# Mutating a minibinder against an ASCH domain protein

The target is an ASCH domain-containing protein from Methanococcoides sp., possibly one domain of it.

Target sequence: MRLLKVNQPWASMIAHGDKEIEVRSRNTNIREKIAIYATKTPPSSKDMEYVRNFFERDLQKKVPDYLMNLPTGRILATATLRKSVPFTPKMWKEERLWHMAPEVFFEEGHTFGWYLEDVVKLDSPRVCNLKKGTVVWDRTELQL

The site spans helices and loops, mixing hydrophobic target residues (L59, L97, W98, M100) with polar and charged ones (including D18, E20, Q60, K61, K93, E94 and E95).

Starting binder, 64 residues: MREFSLALLKELYREYRDYFSFAEIARIVRALRSRGFGDEEAIAFFRRRFDRYGAEGVLERFLQ

Folding the sequences together gives this model.
């Protein structure tokens, strides 16, 4: 199964069904069930502050408990990658509730929404060793 | 007391985003819930009020 590398907190937000669109700088033609891998990179304090404010201020909801303990270096979920869409400024604004990403992630002509459906969170995150030098994609033989 | 469904709010926002911000929709649904409506009941009521009174009428109804 293909494995998509996602930094925290975005990986957990996908795994919990809150974030439905992953934001990338490139198009993809991959259309299949994929594993969502939370990288070993610690979440930045800037990203955590943005996400907390997004839930509290923009969604007027309690910050989810899962944001208090973010797994790293593990597969968190599977999801189906349905489409990759080049974002215009209008689409970026209109899809904000589904991508949940800060404005700094958007650059016209260089920003794509990867639409994820059928998210299945694993009962327990799975430790996974990745190949050195891979940045976006890898593969796993784990039965998921 | 129970938090309302984000998925249902997003669905309502997708339908009415030409007329309301997400914050306005969330505020209206919260007001309905404080009056005893369930999530789906509040959304159905919101839709019926919009059909009868339009966007401004919906806002006035829940602010008064």
């Amino acid at each position: 199964m293909r494995l998509l590398k996602v930094n925290q907190p975005w990986a957990s937000m996908i795994a919990h069904g809150d974030k439905e669109i992953e934001v990338r700088s490139r198009n993809t033609n991959i259309r299949e069930k994929i594993a969502i891998y939370a990288t070993k990179t610690p979440p930045s304090s800037k990203d955590m502050e943005y996400v907390r404010n997004f839930f509290e201020r923009d969604l007027q909801k309690k910050v989810p408990d899962y944001l208090m303990n973010l797994p790293t270096g593990r597969i968190l979920a599977t999801a189906t990658l349905r489409k990759s869409v080049p974002f215009t400024p209008k689409m970026w604004k209109e899809e904000r509730l589904w991508h949940m990403a800060p404005e700094v992630f958007f650059e016209e002509g260089h920003t794509f929404g990867w639409y994820l459906e059928d998210v299945v969170k694993l009962d327990s995150p799975r430790v996974c060793n990745l190949k050195k030098g891979t940045v976006v994609w890898d593969r796993t033989e784990l039965q998921l | 007391m129970r938090e309302f469904s984000l998925a249902l709010l997003k669905e309502l926002y997708r339908e009415y985003r030409d007329y309301f911000s997400f914050a306005e929709i969330a505020r209206i649904v919260r007001a309905l819930r404080s009056r005893g409506f369930g999530d789906e009941e509040a959304i159905a009521f919101f839709r019926r009020r919009f059909d009868r009174y339009g966007a401004e009428g919906v806002l006035e109804r829940f602010l008064q």

All structures and binding effects here are predicted; none are measured. Each round mutates the parent, meaning the best binder so far, and is judged against it.

## Round 1: R17Q

R17 sits in a binder loop, with no assignable contacts because the starting design cannot be reliably placed on the target. The predicted interaction suffers with R17Q. Placement stays uncertain, so contacts offer no explanation, and the mutation is dropped.

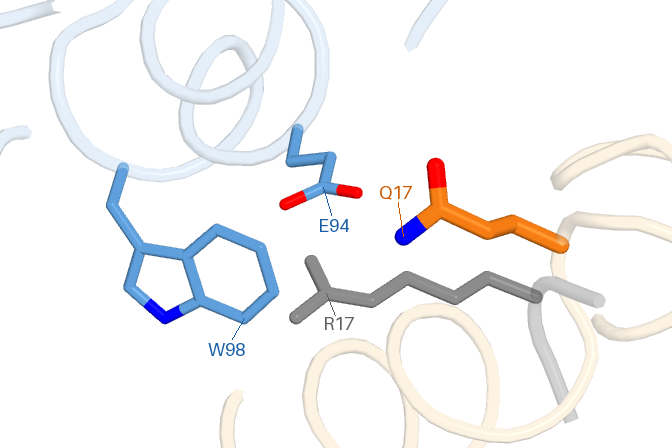
R17Q near target E94 and W98, with the old side chain gray, the new one orange and target residues blue. Each close-up shows one of several predicted models, with close polar atoms joined by dashes; the discussion ignores those that don't recur across predictions.

## Round 2: S21E

Binder loop residue S21 likewise has no known partner. The model suggests that S21E greatly enhances recognition, making this the new parent. The binder now adopts a defined position, with E21 forming a salt bridge to target K93. That charge pair probably helps set its orientation.

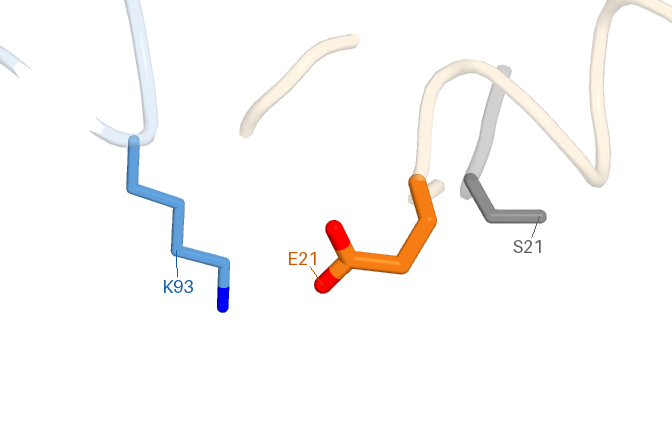
S21E beside target K93.

## Round 3: Y13L and R14S

In binder helix 1, Y13 rests against target L97 and W98, and R14 against W98. The double mutant is modelled as a far weaker binder and is discarded. It has no reliable placement, perhaps because shorter side chains cover this hydrophobic patch poorly, but neither mutation can be blamed alone.

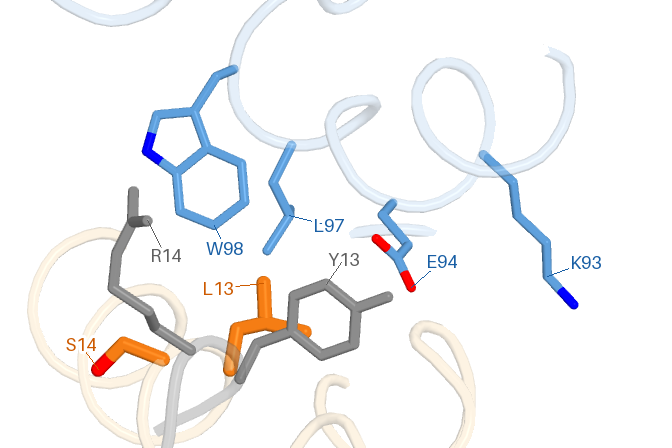
Y13L and R14S overlaid on the parent's pose, with target K93, E94, L97 and W98.

## Round 4: F22L

F22, in binder helix 2, contacts target F54, D58, L59, R96 and L97. With F22L, the binder is predicted to hold more tightly, and the mutation is kept.

L22 retains target F54, L59 and L97. Binder L6 loses target L59, but binder R17 now lies against target E94, hydrogen bonds to its backbone and forms a salt bridge with E95. The smaller hydrophobe may let the binder settle differently.

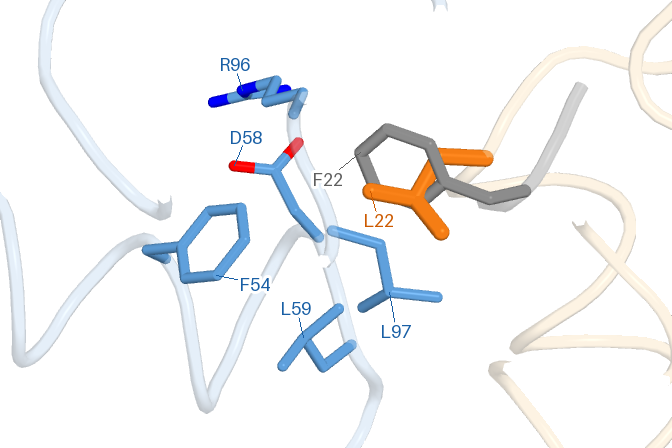
F22L among target F54, D58, L59, R96 and L97.

## Round 5: L9A

L9, in binder helix 1, touches target L59 and L97. According to the model, L9A sharply decreases binding, so leucine stays. The variant has no dependable binding position, plausibly because alanine leaves a gap between the target's leucines.

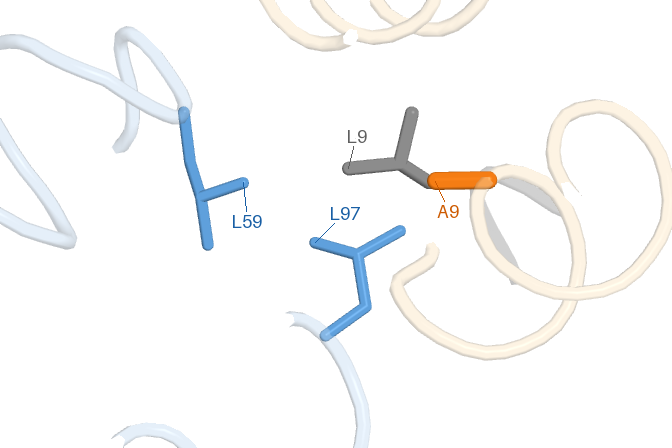
L9A near target L59 and L97.

## Round 6: K10V and R30H

K10, in binder helix 1, hydrogen bonds to the target's D18 backbone, pairs with its E20 and lies along its L97 and W98. R30, in helix 2, touches target Q60. The predicted change is a large drop in binding, and both mutations are discarded. The binder's placement becomes uncertain. Valine lacks lysine's charge and reach, making K10V the likelier cause, though it is not tested alone.

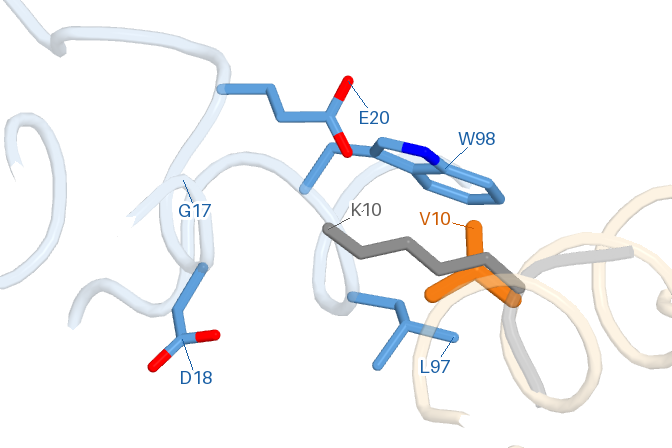
K10V overlaid on the parent's pose, with target G17, D18, E20, L97 and W98.

## Round 7: R30V

Binder R30 leans on target Q60. The computed interaction is essentially unaffected by R30V, and the parent stands. Valine also touches Q60, suggesting that this contact does not require a positive charge.

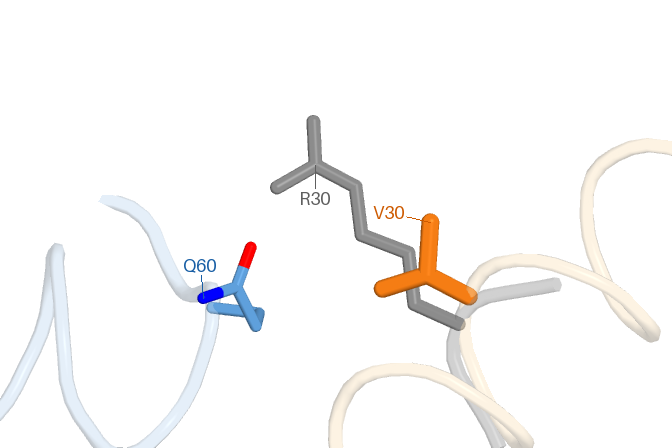
R30V beside target Q60.

## Round 8: R17Q

In the current parent, R17 touches target E94, hydrogen bonds to its backbone and pairs with E95. The model suggests that R17Q hinders recognition, so arginine stays.

Q17 keeps only the packing against E94. Binder Y13 gains a hydrogen bond to the target's K93 backbone, while binder L9 loses target L97. Removing a positive charge beside these glutamates is the likely cost.

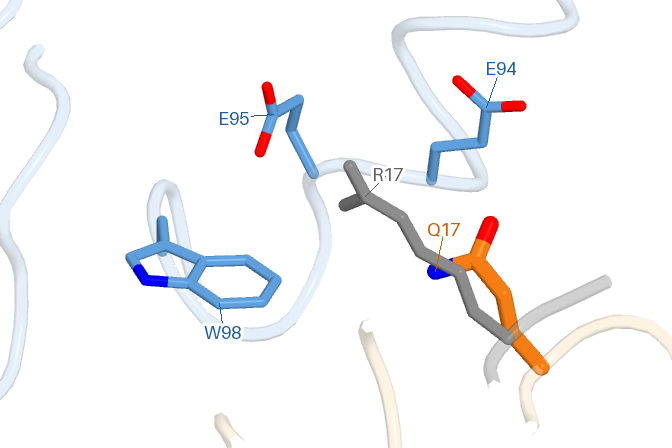
R17Q with target E94, E95 and W98.

## Round 9: R14H

R14, in binder helix 1, lies against target W98. Modelled in the complex, R14H appears to bind more weakly and is dropped. Histidine still touches W98, so the contacts do not explain the loss.

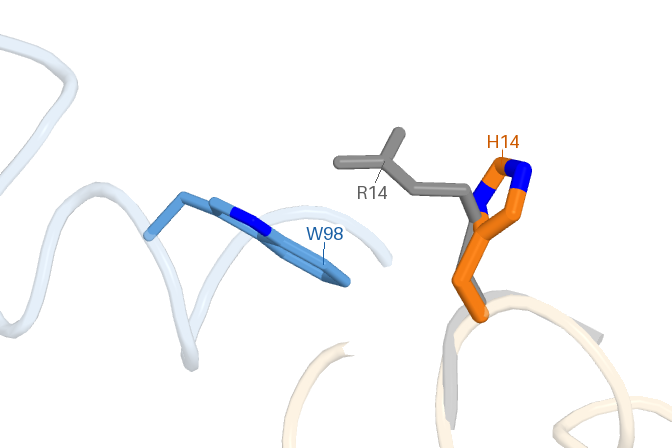
R14H beside target W98.

## Round 10: L22K

Binder L22 nestles among target F54, L59 and L97. With L22K, the binder is expected to hold far more loosely, so leucine remains. No reliable placement emerges, probably because burying a charge among hydrophobic side chains is costly.

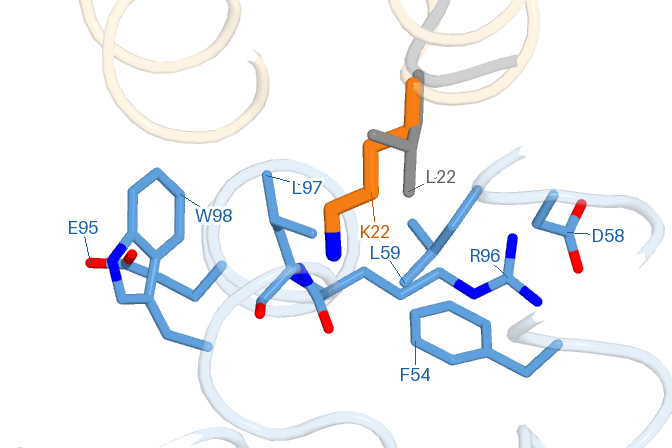
L22K overlaid on the parent's pose, with target residues including F54, L59 and L97.

## Round 11: E11A

E11, in binder helix 1, makes no persistent target contact. According to the model, E11A leaves binding about the same, and the parent is retained. Alanine finds no partner either, consistent with a position outside the interface.

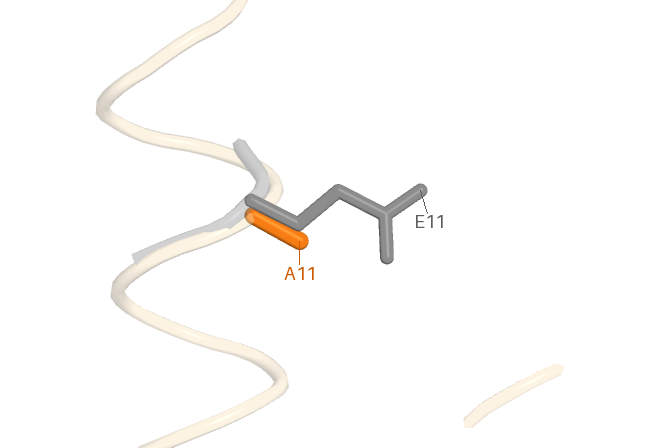
E11A, with no target residue close enough to draw.

## Round 12: R14M

Binder R14 again starts out against target W98. Predicted binding falls steeply with R14M, which is discarded. Methionine also touches W98, so contact alone cannot explain the result. Arginine may offer a cation-π interaction, or attraction to nearby acidic residues, that methionine and mostly neutral histidine cannot match.

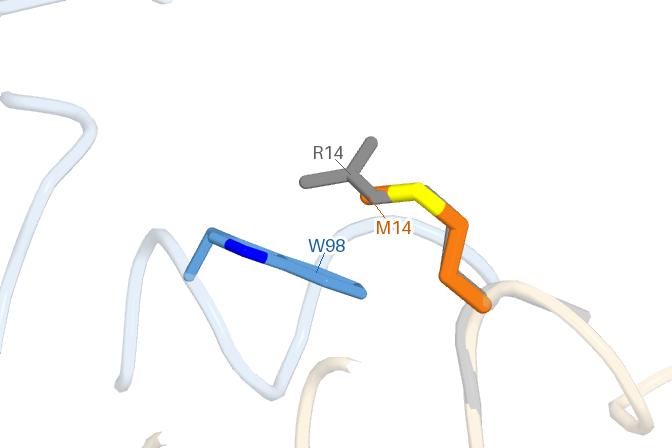
R14M beside target W98.

## Round 13: R17Q and A23G

Binder R17 engages target E94 and E95, while A23, in helix 2, only grazes target D58. The predicted interaction suffers, and neither mutation is kept.

Q17 preserves the packing and backbone hydrogen bond with E94 but loses the E95 salt bridge, and G23 still grazes D58. Binder R14 picks up a salt bridge to E95, Y13 hydrogen bonds to the target's K93 backbone, and L22 loses target F54. The result fits a preference for positive charge at position 17, though glycine could also destabilize helix 2.

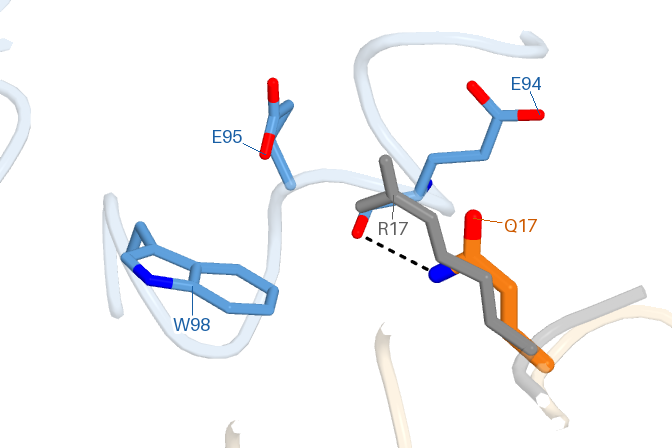
R17Q from the double mutant, with target E94, E95 and W98.

## Round 14: F4Y and A26V

Binder loop residue F4 touches target Q60 and K61, and its backbone hydrogen bonds to K61. A26, in helix 2, contacts target L59 and Q60. The double mutant is modelled as a stronger binder and becomes the parent.

Y4 keeps the K61 interactions, gives up Q60 and adds a hydrogen bond to the target's L59 backbone. V26 keeps alanine's partners, while binder L9 and L22 lose target L59, and L22 also loses F54. Tyrosine's hydroxyl, valine's extra bulk or both could account for the gain.

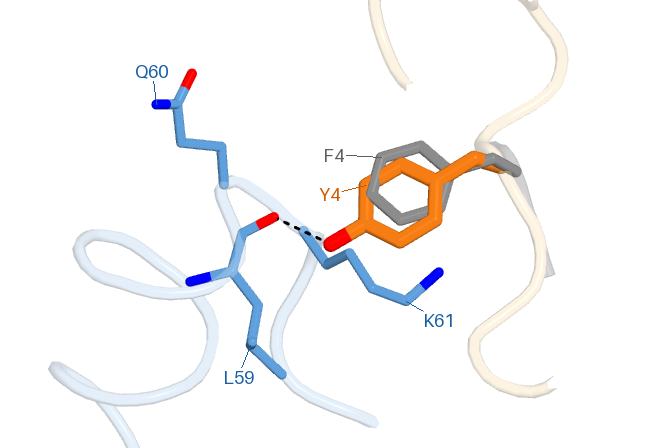
F4Y with target L59, Q60 and K61.

## Round 15: V26A and L59R

Binder V26 touches target L59 and Q60; the binder's own L59, in helix 4, has no lasting target contact. With both mutations, the binder is predicted to hold more loosely, so the parent stands.

A26 reaches only target L59, and R59 finds no partner. Binder R27 gains contact with target Q60, but R30 loses a hydrogen bond to it, and binder E3 loses its packing against target K61 and K62. This hints that valine's bulk helps, although L59R might instead disturb the binder's fold.

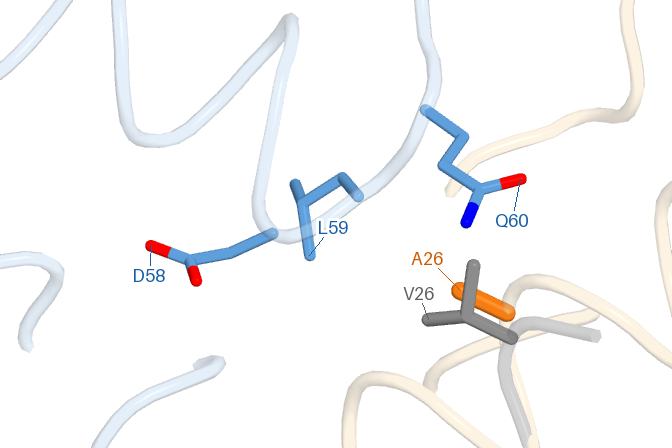
V26A near target D58, L59 and Q60.

## Round 16: R17E

Binder R17 still hydrogen bonds to the target's E94 backbone and pairs with E95. The model suggests that R17E severely hinders recognition, and it is rejected.

E17 touches target E94, bringing like charges together, and binder E21 loses its salt bridge to target K93. Binder R14 pairs with E95 and binder D18 no longer crowds E94, but these changes apparently cannot offset the charge reversal.

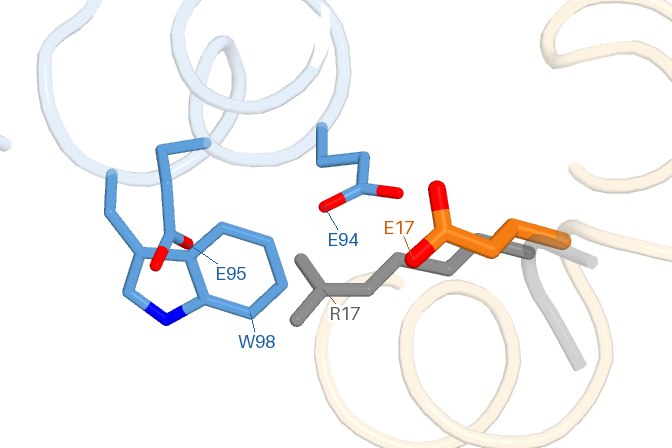
R17E with target E94, E95 and W98.

## Round 17: L22N

In this parent, L22 rests against target L97. The modelled L22N variant looks like a far weaker binder and is dropped. N22 has no stable contact, binder R17 loses its hydrogen bond and salt bridge, and binder E3 loses its packing against target K61. A polar amide probably suits this hydrophobic spot poorly, loosening contacts farther away.

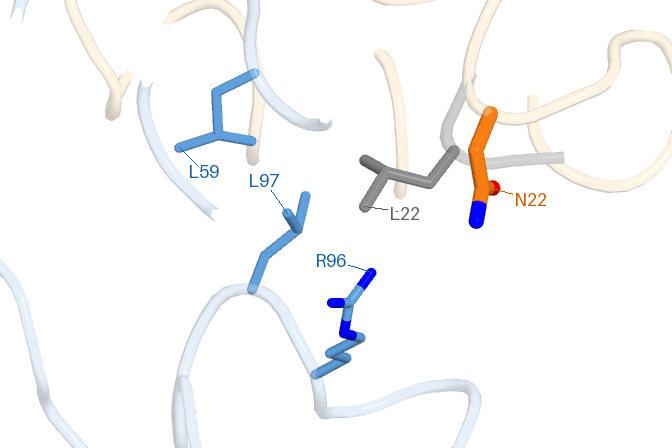
L22N near target L59, R96 and L97.

## The resulting design

The best design comes from round 14 and carries F4Y, S21E, F22L and A26V. It is predicted to bind far better than the start, with a confidently modelled interface.

Final sequence: MREYSLALLKELYREYRDYFELAEIVRIVRALRSRGFGDEEAIAFFRRRFDRYGAEGVLERFLQ

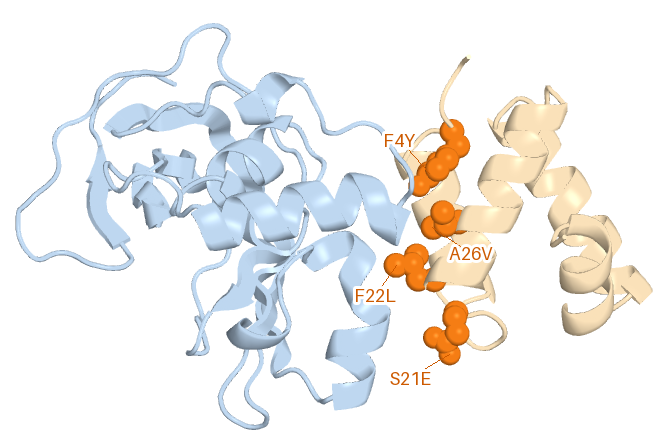
The final complex, with the target pale blue, the binder pale orange and side chains that differ from the start as orange spheres.

## What this target wants

The predictions favor covering target L97 and W98 with binder L9, K10, Y13, R14 and L22, though K10 and Y13 are only tested in double mutants. Position 9 prefers leucine to alanine, position 14 prefers arginine, and position 22 wants a hydrophobe, with leucine ahead of phenylalanine.

Around that patch, they favor complementary charges: binder E21 against target K93, R17 against target E94 and E95, and K10 against target E20. Binder Y4 and V26 together suit the target's L59 to K61 stretch, while position 11 tolerates alanine and position 30 valine.

For predicted binding, avoid polar or charged residues at binder position 22, neutral or especially acidic ones at 17, and trimming the helix 1 side chains that face L97 and W98.